Mutating a nanobody against a bacterial globin

The target is a globin from an Alphaproteobacteria bacterium: MSPEGMVIVSTRLITETLELASQDSEGKESDDLFTLAYDMLYQRHPAFKELFVMDDDGSVRGSMLQTALEYILLYTDDDPTLPQQMRGACYNHQGYGVEVEHFAIFFTIIRDCIASTCGDKWQAPHTQAWDTMLTHFNTLVED

The starting nanobody, numbered sequentially rather than by an antibody scheme: QVQLQESGGGLVQAGGSLRLSCAASGNIFSDNAMGWYRQAPGKEREFVAAIFTSGGTLYADSVKGRFTISRDNAKNTVYLQMNSLKPEDTAVYYCASWFRSYWGQGTQVTVSS

Computed backbone of the complex, before any changes:
Amino acid sequence: MSPEGMVIVSTRLITETLELASQDSEGKESDDLFTLAYDMLYQRHPAFKELFVMDDDGSVRGSMLQTALEYILLYTDDDPTLPQQMRGACYNHQGYGVEVEHFAIFFTIIRDCIASTCGDKWQAPHTQAWDTMLTHFNTLVED
Amino acid sequence: QVQLQESGGGLVQAGGSLRLSCAASGNIFSDNAMGWYRQAPGKEREFVAAIFTSGGTLYADSVKGRFTISRDNAKNTVYLQMNSLKPEDTAVYYCASWFRSYWGQGTQVTVSS
């Protein structure tokens, strides 16, 4: 299989997991991606609650999740603007007290929530595709 | 309270077109990706399409090239334009917020051969 064919399969594996995760929402509070992601974030990193004390209606948290998933879509589209957009977002978050490390942690939480929602349909090739993508993201936001 | 209201379903002949609409009340529309899902009798609900606030879109392979999702943020409305309809597109179509569990009641689409 050519390098181009391997890239196409890897990005399809990522979009497949996004589609599968979106299908498993059934209106239960604990099942939606927003609730799962922020519950997991707070359980693993309780200090993050302080970043959102003014976010009473969840608008900031919703926007952050939306933006993170859009960066994943830019990656799967091989969009050449991804590095500049992601570095710009990371810089803007630092102006609001969010560190580069926090940005990377958030993408790890998203991966784990998507994997949990996919359940048995998440397999080793999905893990490798996501690990490759997240390694790339970490390179983009680290100095 | 946030509600999603689908409309535009109906009976259409194979090869025809329908446009579904989903109006959202409340604040959820402006900071969420929105999606369309469908459920045929005896089958699990399946993903059809999603649209992000930036305009990025995602489609199931079975509808690519035939269906188009769009959004009008001023009206808090998402649309699904369905062209070249097939009998296998027959289903109840649901609008949903992609990240938070708000679902509409569904609208029936029936495609006759």

All structures and outcomes here are computed predictions, not measurements.

The first variant has tyrosine in place of binder Asp31, leucine in place of Asn32 and isoleucine in place of Phe99. Following these mutations, the predicted complex is far less stable. Positions 31 and 32 only graze the target, whereas Phe99 in CDR3 lies against target Leu65, Gln66 and Leu69 and pairs its backbone with target Leu33 and Phe34. Losing that ring is a plausible cause, but the variant has no reliable pose to inspect.

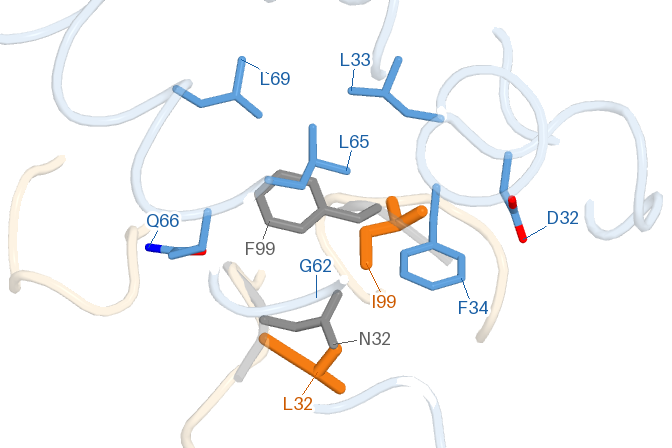
Isoleucine in place of Phe99 and leucine in place of Asn32, overlaid on the earlier pose, with old side chains gray, new ones orange and target residues, including Leu65 and Gln66, blue. Dashes in these pictures mark polar contacts in a single prediction; some don't hold up in repeat predictions, and the text doesn't count them.

Should the binder carry threonine in place of both Ile28 and Asp31, and phenylalanine in place of Trp98, its predicted affinity rises sharply. Neither threonine makes much contact. Phe98 gives up tryptophan's hydrogen bond to target Ser22 but still rests on target Leu18, Ser22 and Leu69, while binder Leu58 shifts from target Glu19 to Leu73. The smaller ring may fit this largely nonpolar patch better, though its effect is not isolated. All three mutations are carried forward.

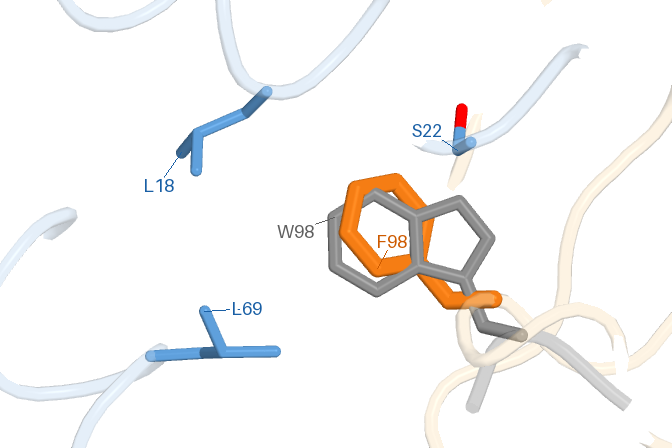
Phenylalanine in place of Trp98, beside target Leu18, Ser22 and Leu69.

Grafting alanine in place of Thr53, serine in place of Phe98 and tyrosine in place of Phe99 onto the best design so far greatly loosens its predicted grip. No dependable pose emerges. Alanine cannot make Thr53's side-chain hydrogen bond to target Glu70, serine removes a ring, and tyrosine may push a hydroxyl against the target's leucines. Any of these could contribute.

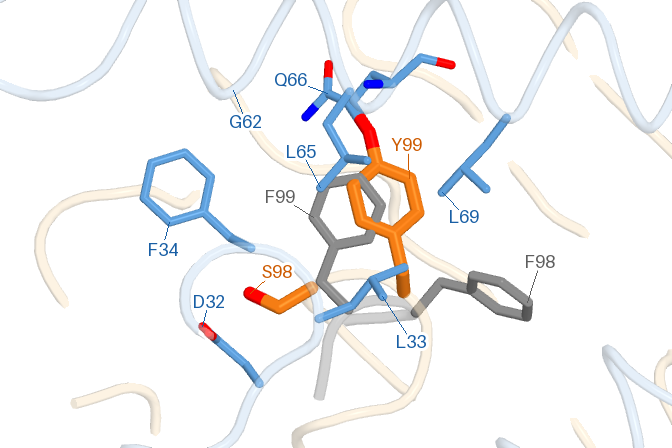
Tyrosine in place of Phe99 and serine in place of Phe98, with target Leu33, Leu65 and Leu69.

In this binder, phenylalanine in place of Leu58, leucine in place of Phe98 and asparagine in place of Phe99 strongly reduce predicted binding. The new arrangement is uncertain, but removing both CDR3 rings probably sacrifices much of the hydrophobic packing around target Leu69.

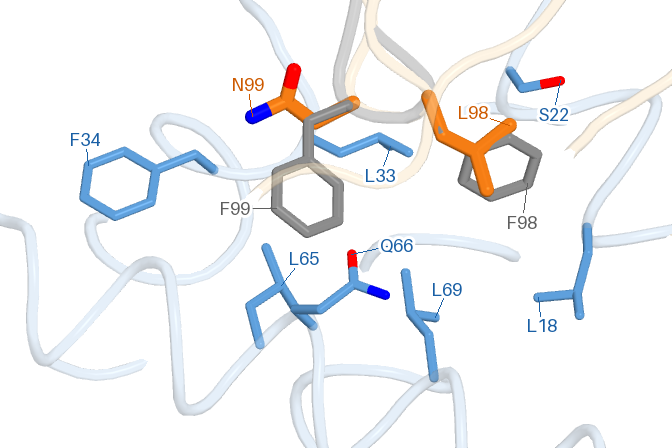
Asparagine in place of Phe99 and leucine in place of Phe98, overlaid on the earlier pose near target Leu18, Leu65 and Leu69.

With serine in place of binder Thr31, the modelled complex is about equally stable. Either residue only brushes target Gln66, so threonine's methyl group seems to matter little. Binder Arg100 loses contact with target Asp24 and Asp32 at no evident cost. Thr31 stays.

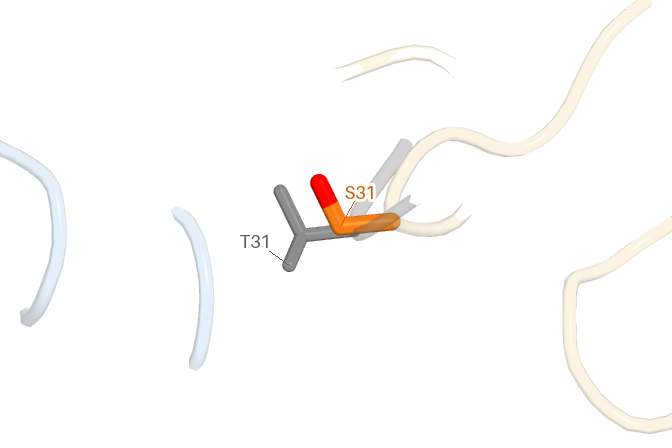
Serine in place of Thr31, with no target residue near enough to draw.

Should CDR2 carry asparagine in place of Ser54, tyrosine in place of Leu58 and tryptophan in place of Tyr59, expected affinity falls steeply. Beforehand, the Ser54 backbone bonds to target Glu70, Leu58 sits against target Thr15 and Leu73, and Tyr59 skims target Glu19. Every replacement is larger, so crowding is possible, although the variant cannot be placed reliably.

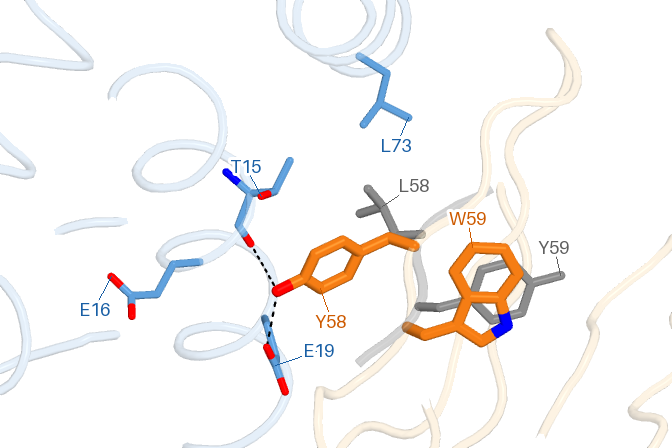
Tyrosine in place of Leu58 and tryptophan in place of Tyr59, with target Thr15, Glu19 and Leu73.

Introducing histidine in place of Tyr59, isoleucine in place of Phe98 and tyrosine in place of Phe99 greatly loosens the predicted grip. Isoleucine is still hydrophobic, but its branched shape may not cover target Leu18 and Leu69 as a flat ring does. Without a trustworthy pose, the added hydroxyl at 99 is just as plausible a cause.

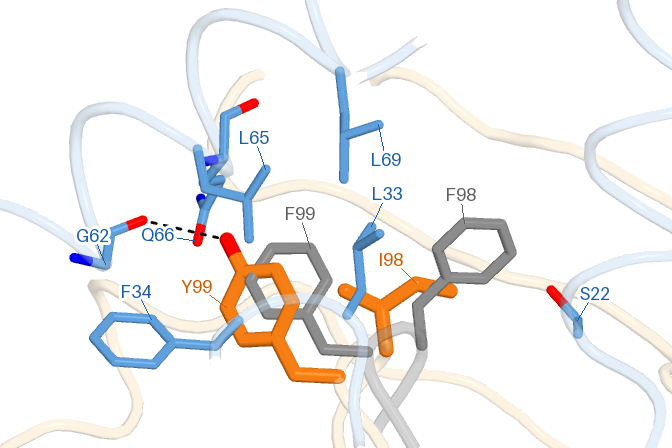
Tyrosine in place of Phe99 and isoleucine in place of Phe98, with target Ser22, Leu65 and Leu69.

In the binder's CDR1, aspartate in place of Asn32 boosts predicted binding. Both residues scarcely reach target Gln66, so direct contact does not explain the gain. The changes appear in CDR3: Phe99 regains a backbone hydrogen bond to target Phe34, the Ser101 backbone bonds to target Asp32, and Arg100 leaves target Ser22, Asp24 and Asp31 for Phe34. The aspartate may act indirectly on that loop, and it is kept.

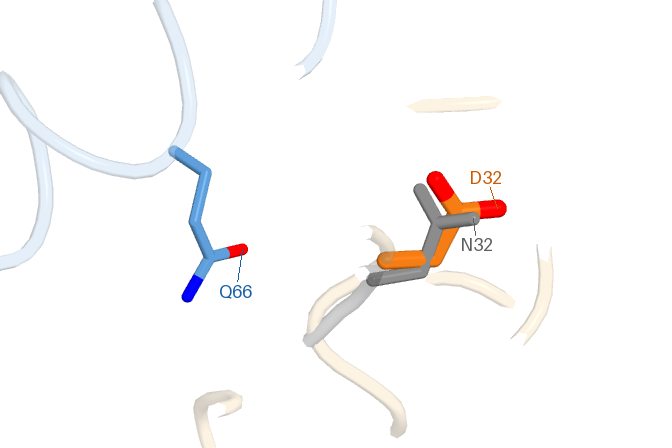
Aspartate in place of binder Asn32, near target Gln66.

Following a mutation that puts lysine in place of Phe98, the predicted complex is far less stable. No clear pose remains, but here the loss belongs to one position. The ring lay against target Leu18 and Leu69, where a charged amine would presumably shed water without compensation.

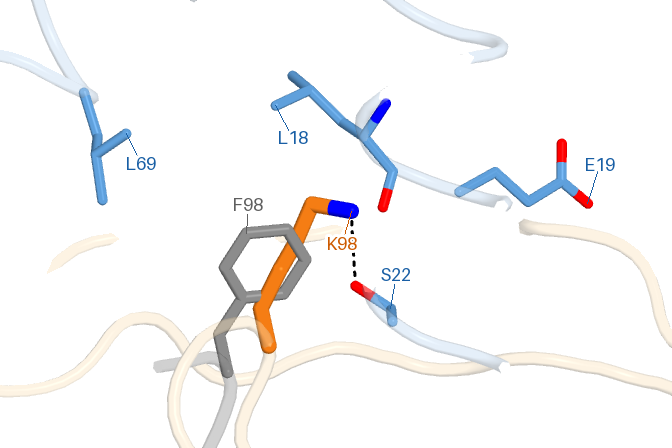
Lysine in place of Phe98, with target Leu18, Glu19, Ser22 and Leu69.

Should the binder carry threonine in place of Ser54, glutamate in place of Gly56 and tyrosine in place of Leu58, its computed affinity drops sharply. Ser54 had bonded to target Glu70 through both backbone and side chain, while Gly56 made no lasting contact. The new geometry is unresolved, but glutamate might be repelled by target Glu70, and tyrosine might crowd target Thr15 and Leu73.

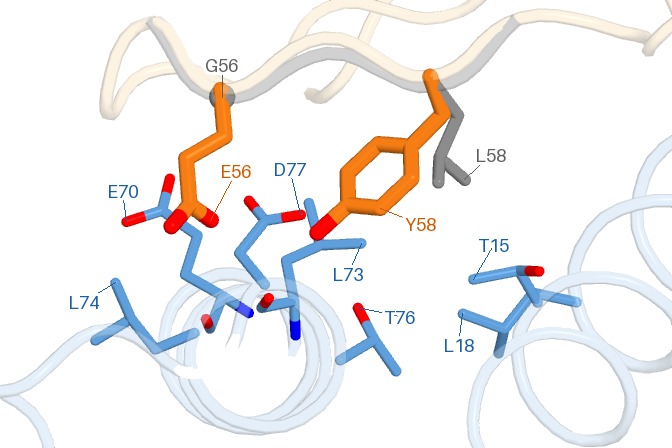
Tyrosine in place of Leu58 and glutamate in place of Gly56, overlaid on the earlier pose near target Thr15, Glu70 and Leu73.

Grafting glutamine in place of Phe98 onto the best design so far greatly weakens its predicted grip. Again no pose is convincing. Glutamine is neutral, so lysine's charge was probably not the whole problem: the patch at target Leu18 and Leu69 appears to need a broad nonpolar partner.

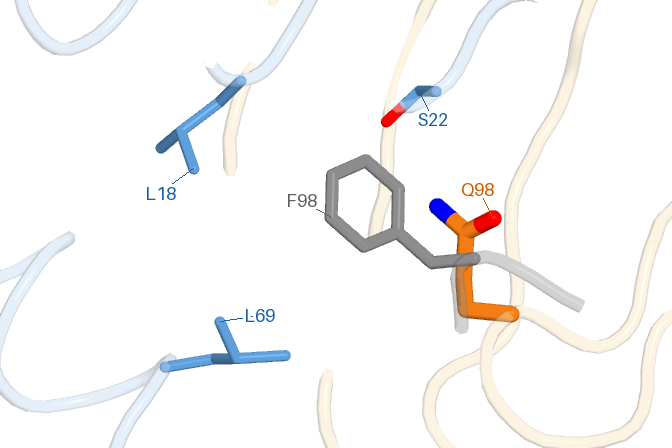
Glutamine in place of Phe98, with target Leu18, Ser22 and Leu69.

In this binder, glycine in place of Ser30, alanine in place of Thr53 and valine in place of Gly56 boost predicted binding. Position 30 has no steady contact either way. Thr53 had by now only grazed target Gln66 and Glu70, whereas the Ala53 backbone hydrogen-bonds to both. Val56 adds a hydrophobic contact with target Leu73. Either change could help, and all three mutations are kept. Alanine also appeared in the third variant, which suggests that the loss there came from positions 98 and 99.

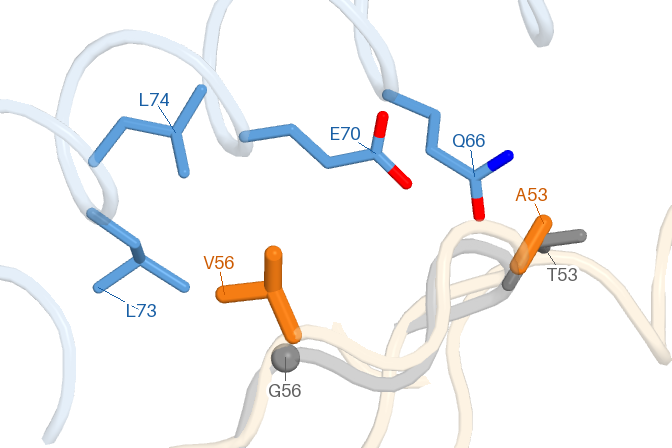
Alanine in place of Thr53 and valine in place of Gly56, with target Gln66, Glu70 and Leu73.

With leucine in place of binder Asp32 and lysine in place of both Leu58 and Ser101, the modelled complex is much less stable. Leu58 had rested on target Thr15, Glu19 and Leu73, and Ser101 had hydrogen-bonded to target Asp32. Lysine might seem suited to these acidic neighbours, but it may disrupt close packing and short-range bonds. No reliable structure tells us which mutation matters most.

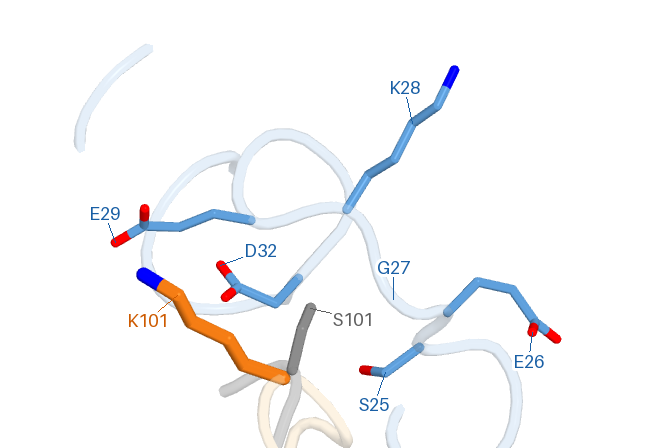
Lysine in place of Ser101, overlaid on the earlier pose near target Glu26, Glu29 and Asp32.

Should the binder carry glutamine in place of Ala33, serine in place of Phe99 and lysine in place of Ser101, its predicted affinity falls a long way. The pose is uncertain, but serine is probably too small to replace a ring among target Leu33, Leu65 and Leu69. Glutamine could also disturb the backbone bond from binder position 33 to target Gln66, and lysine the bonds to target Asp32.

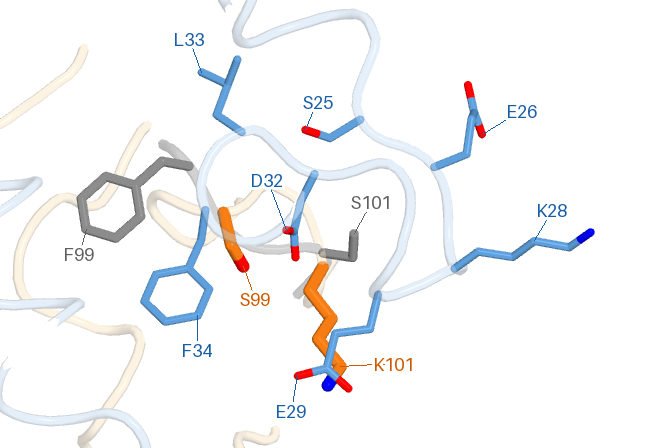
Serine in place of Phe99 and lysine in place of Ser101, overlaid on the earlier pose near target Asp32, Leu33 and Phe34.

Restoring asparagine in place of binder Asp32, threonine in place of Ala53 and tryptophan in place of Phe98 loosens the predicted grip. Asn32 gains a hydrogen bond to target Gln66, and Trp98 one to target Ser22. However, binder positions 53 and 54 lose their backbone bonds to target Glu70, as does Ser101 to target Asp32. The new side-chain bonds apparently do not make up for these losses.

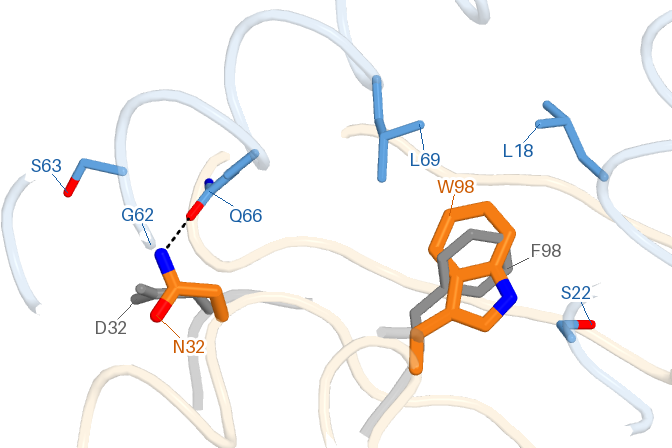
Tryptophan in place of Phe98 and asparagine in place of binder Asp32, with target Leu18, Ser22, Gln66 and Leu69.

The best design overall is the twelfth variant, predicted to bind far better than the start. It carries Thr28, Gly30, Thr31, Asp32, Ala53, Val56 and Phe98: QVQLQESGGGLVQAGGSLRLSCAASGNTFGTDAMGWYRQAPGKEREFVAAIFASGVTLYADSVKGRFTISRDNAKNTVYLQMNSLKPEDTAVYYCASFFRSYWGQGTQVTVSS

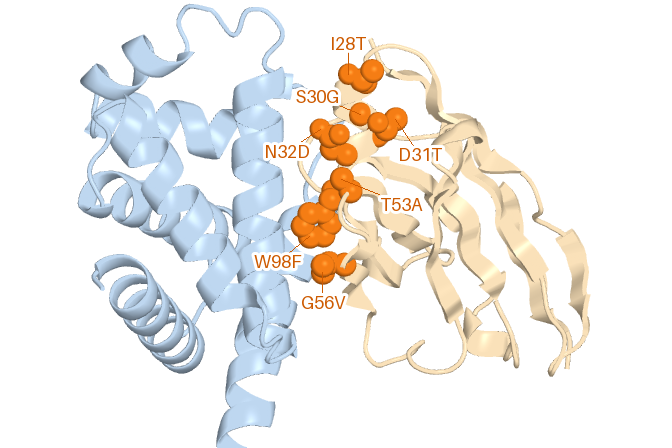
The final complex, with the target pale blue, the binder pale orange and side chains that differ from the start as orange spheres.

The predictions favor phenylalanines at binder positions 98 and 99, covering target Leu18, Leu33, Leu65 and Leu69. The evidence is firmest at 98, since 99 never changes alone. In CDR2 they favor small residues at 53 and 54 that bond to target Glu70, with nonpolar Phe52, Val56 and Leu58 around target Leu73. They also prefer aspartate at binder position 32. Polar contacts complete the modelled interface: binder Arg100 and Ser101 meet target Asp32, Tyr37 bonds to target Ser22, and framework Glu44, Arg45 and Asp61 form salt bridges with target Lys121, Glu26 and Arg12, respectively. The predictions argue against polar or charged side chains at 98 and, from combined mutations only, against replacing Phe99, enlarging Leu58 or putting lysine at 58 or 101.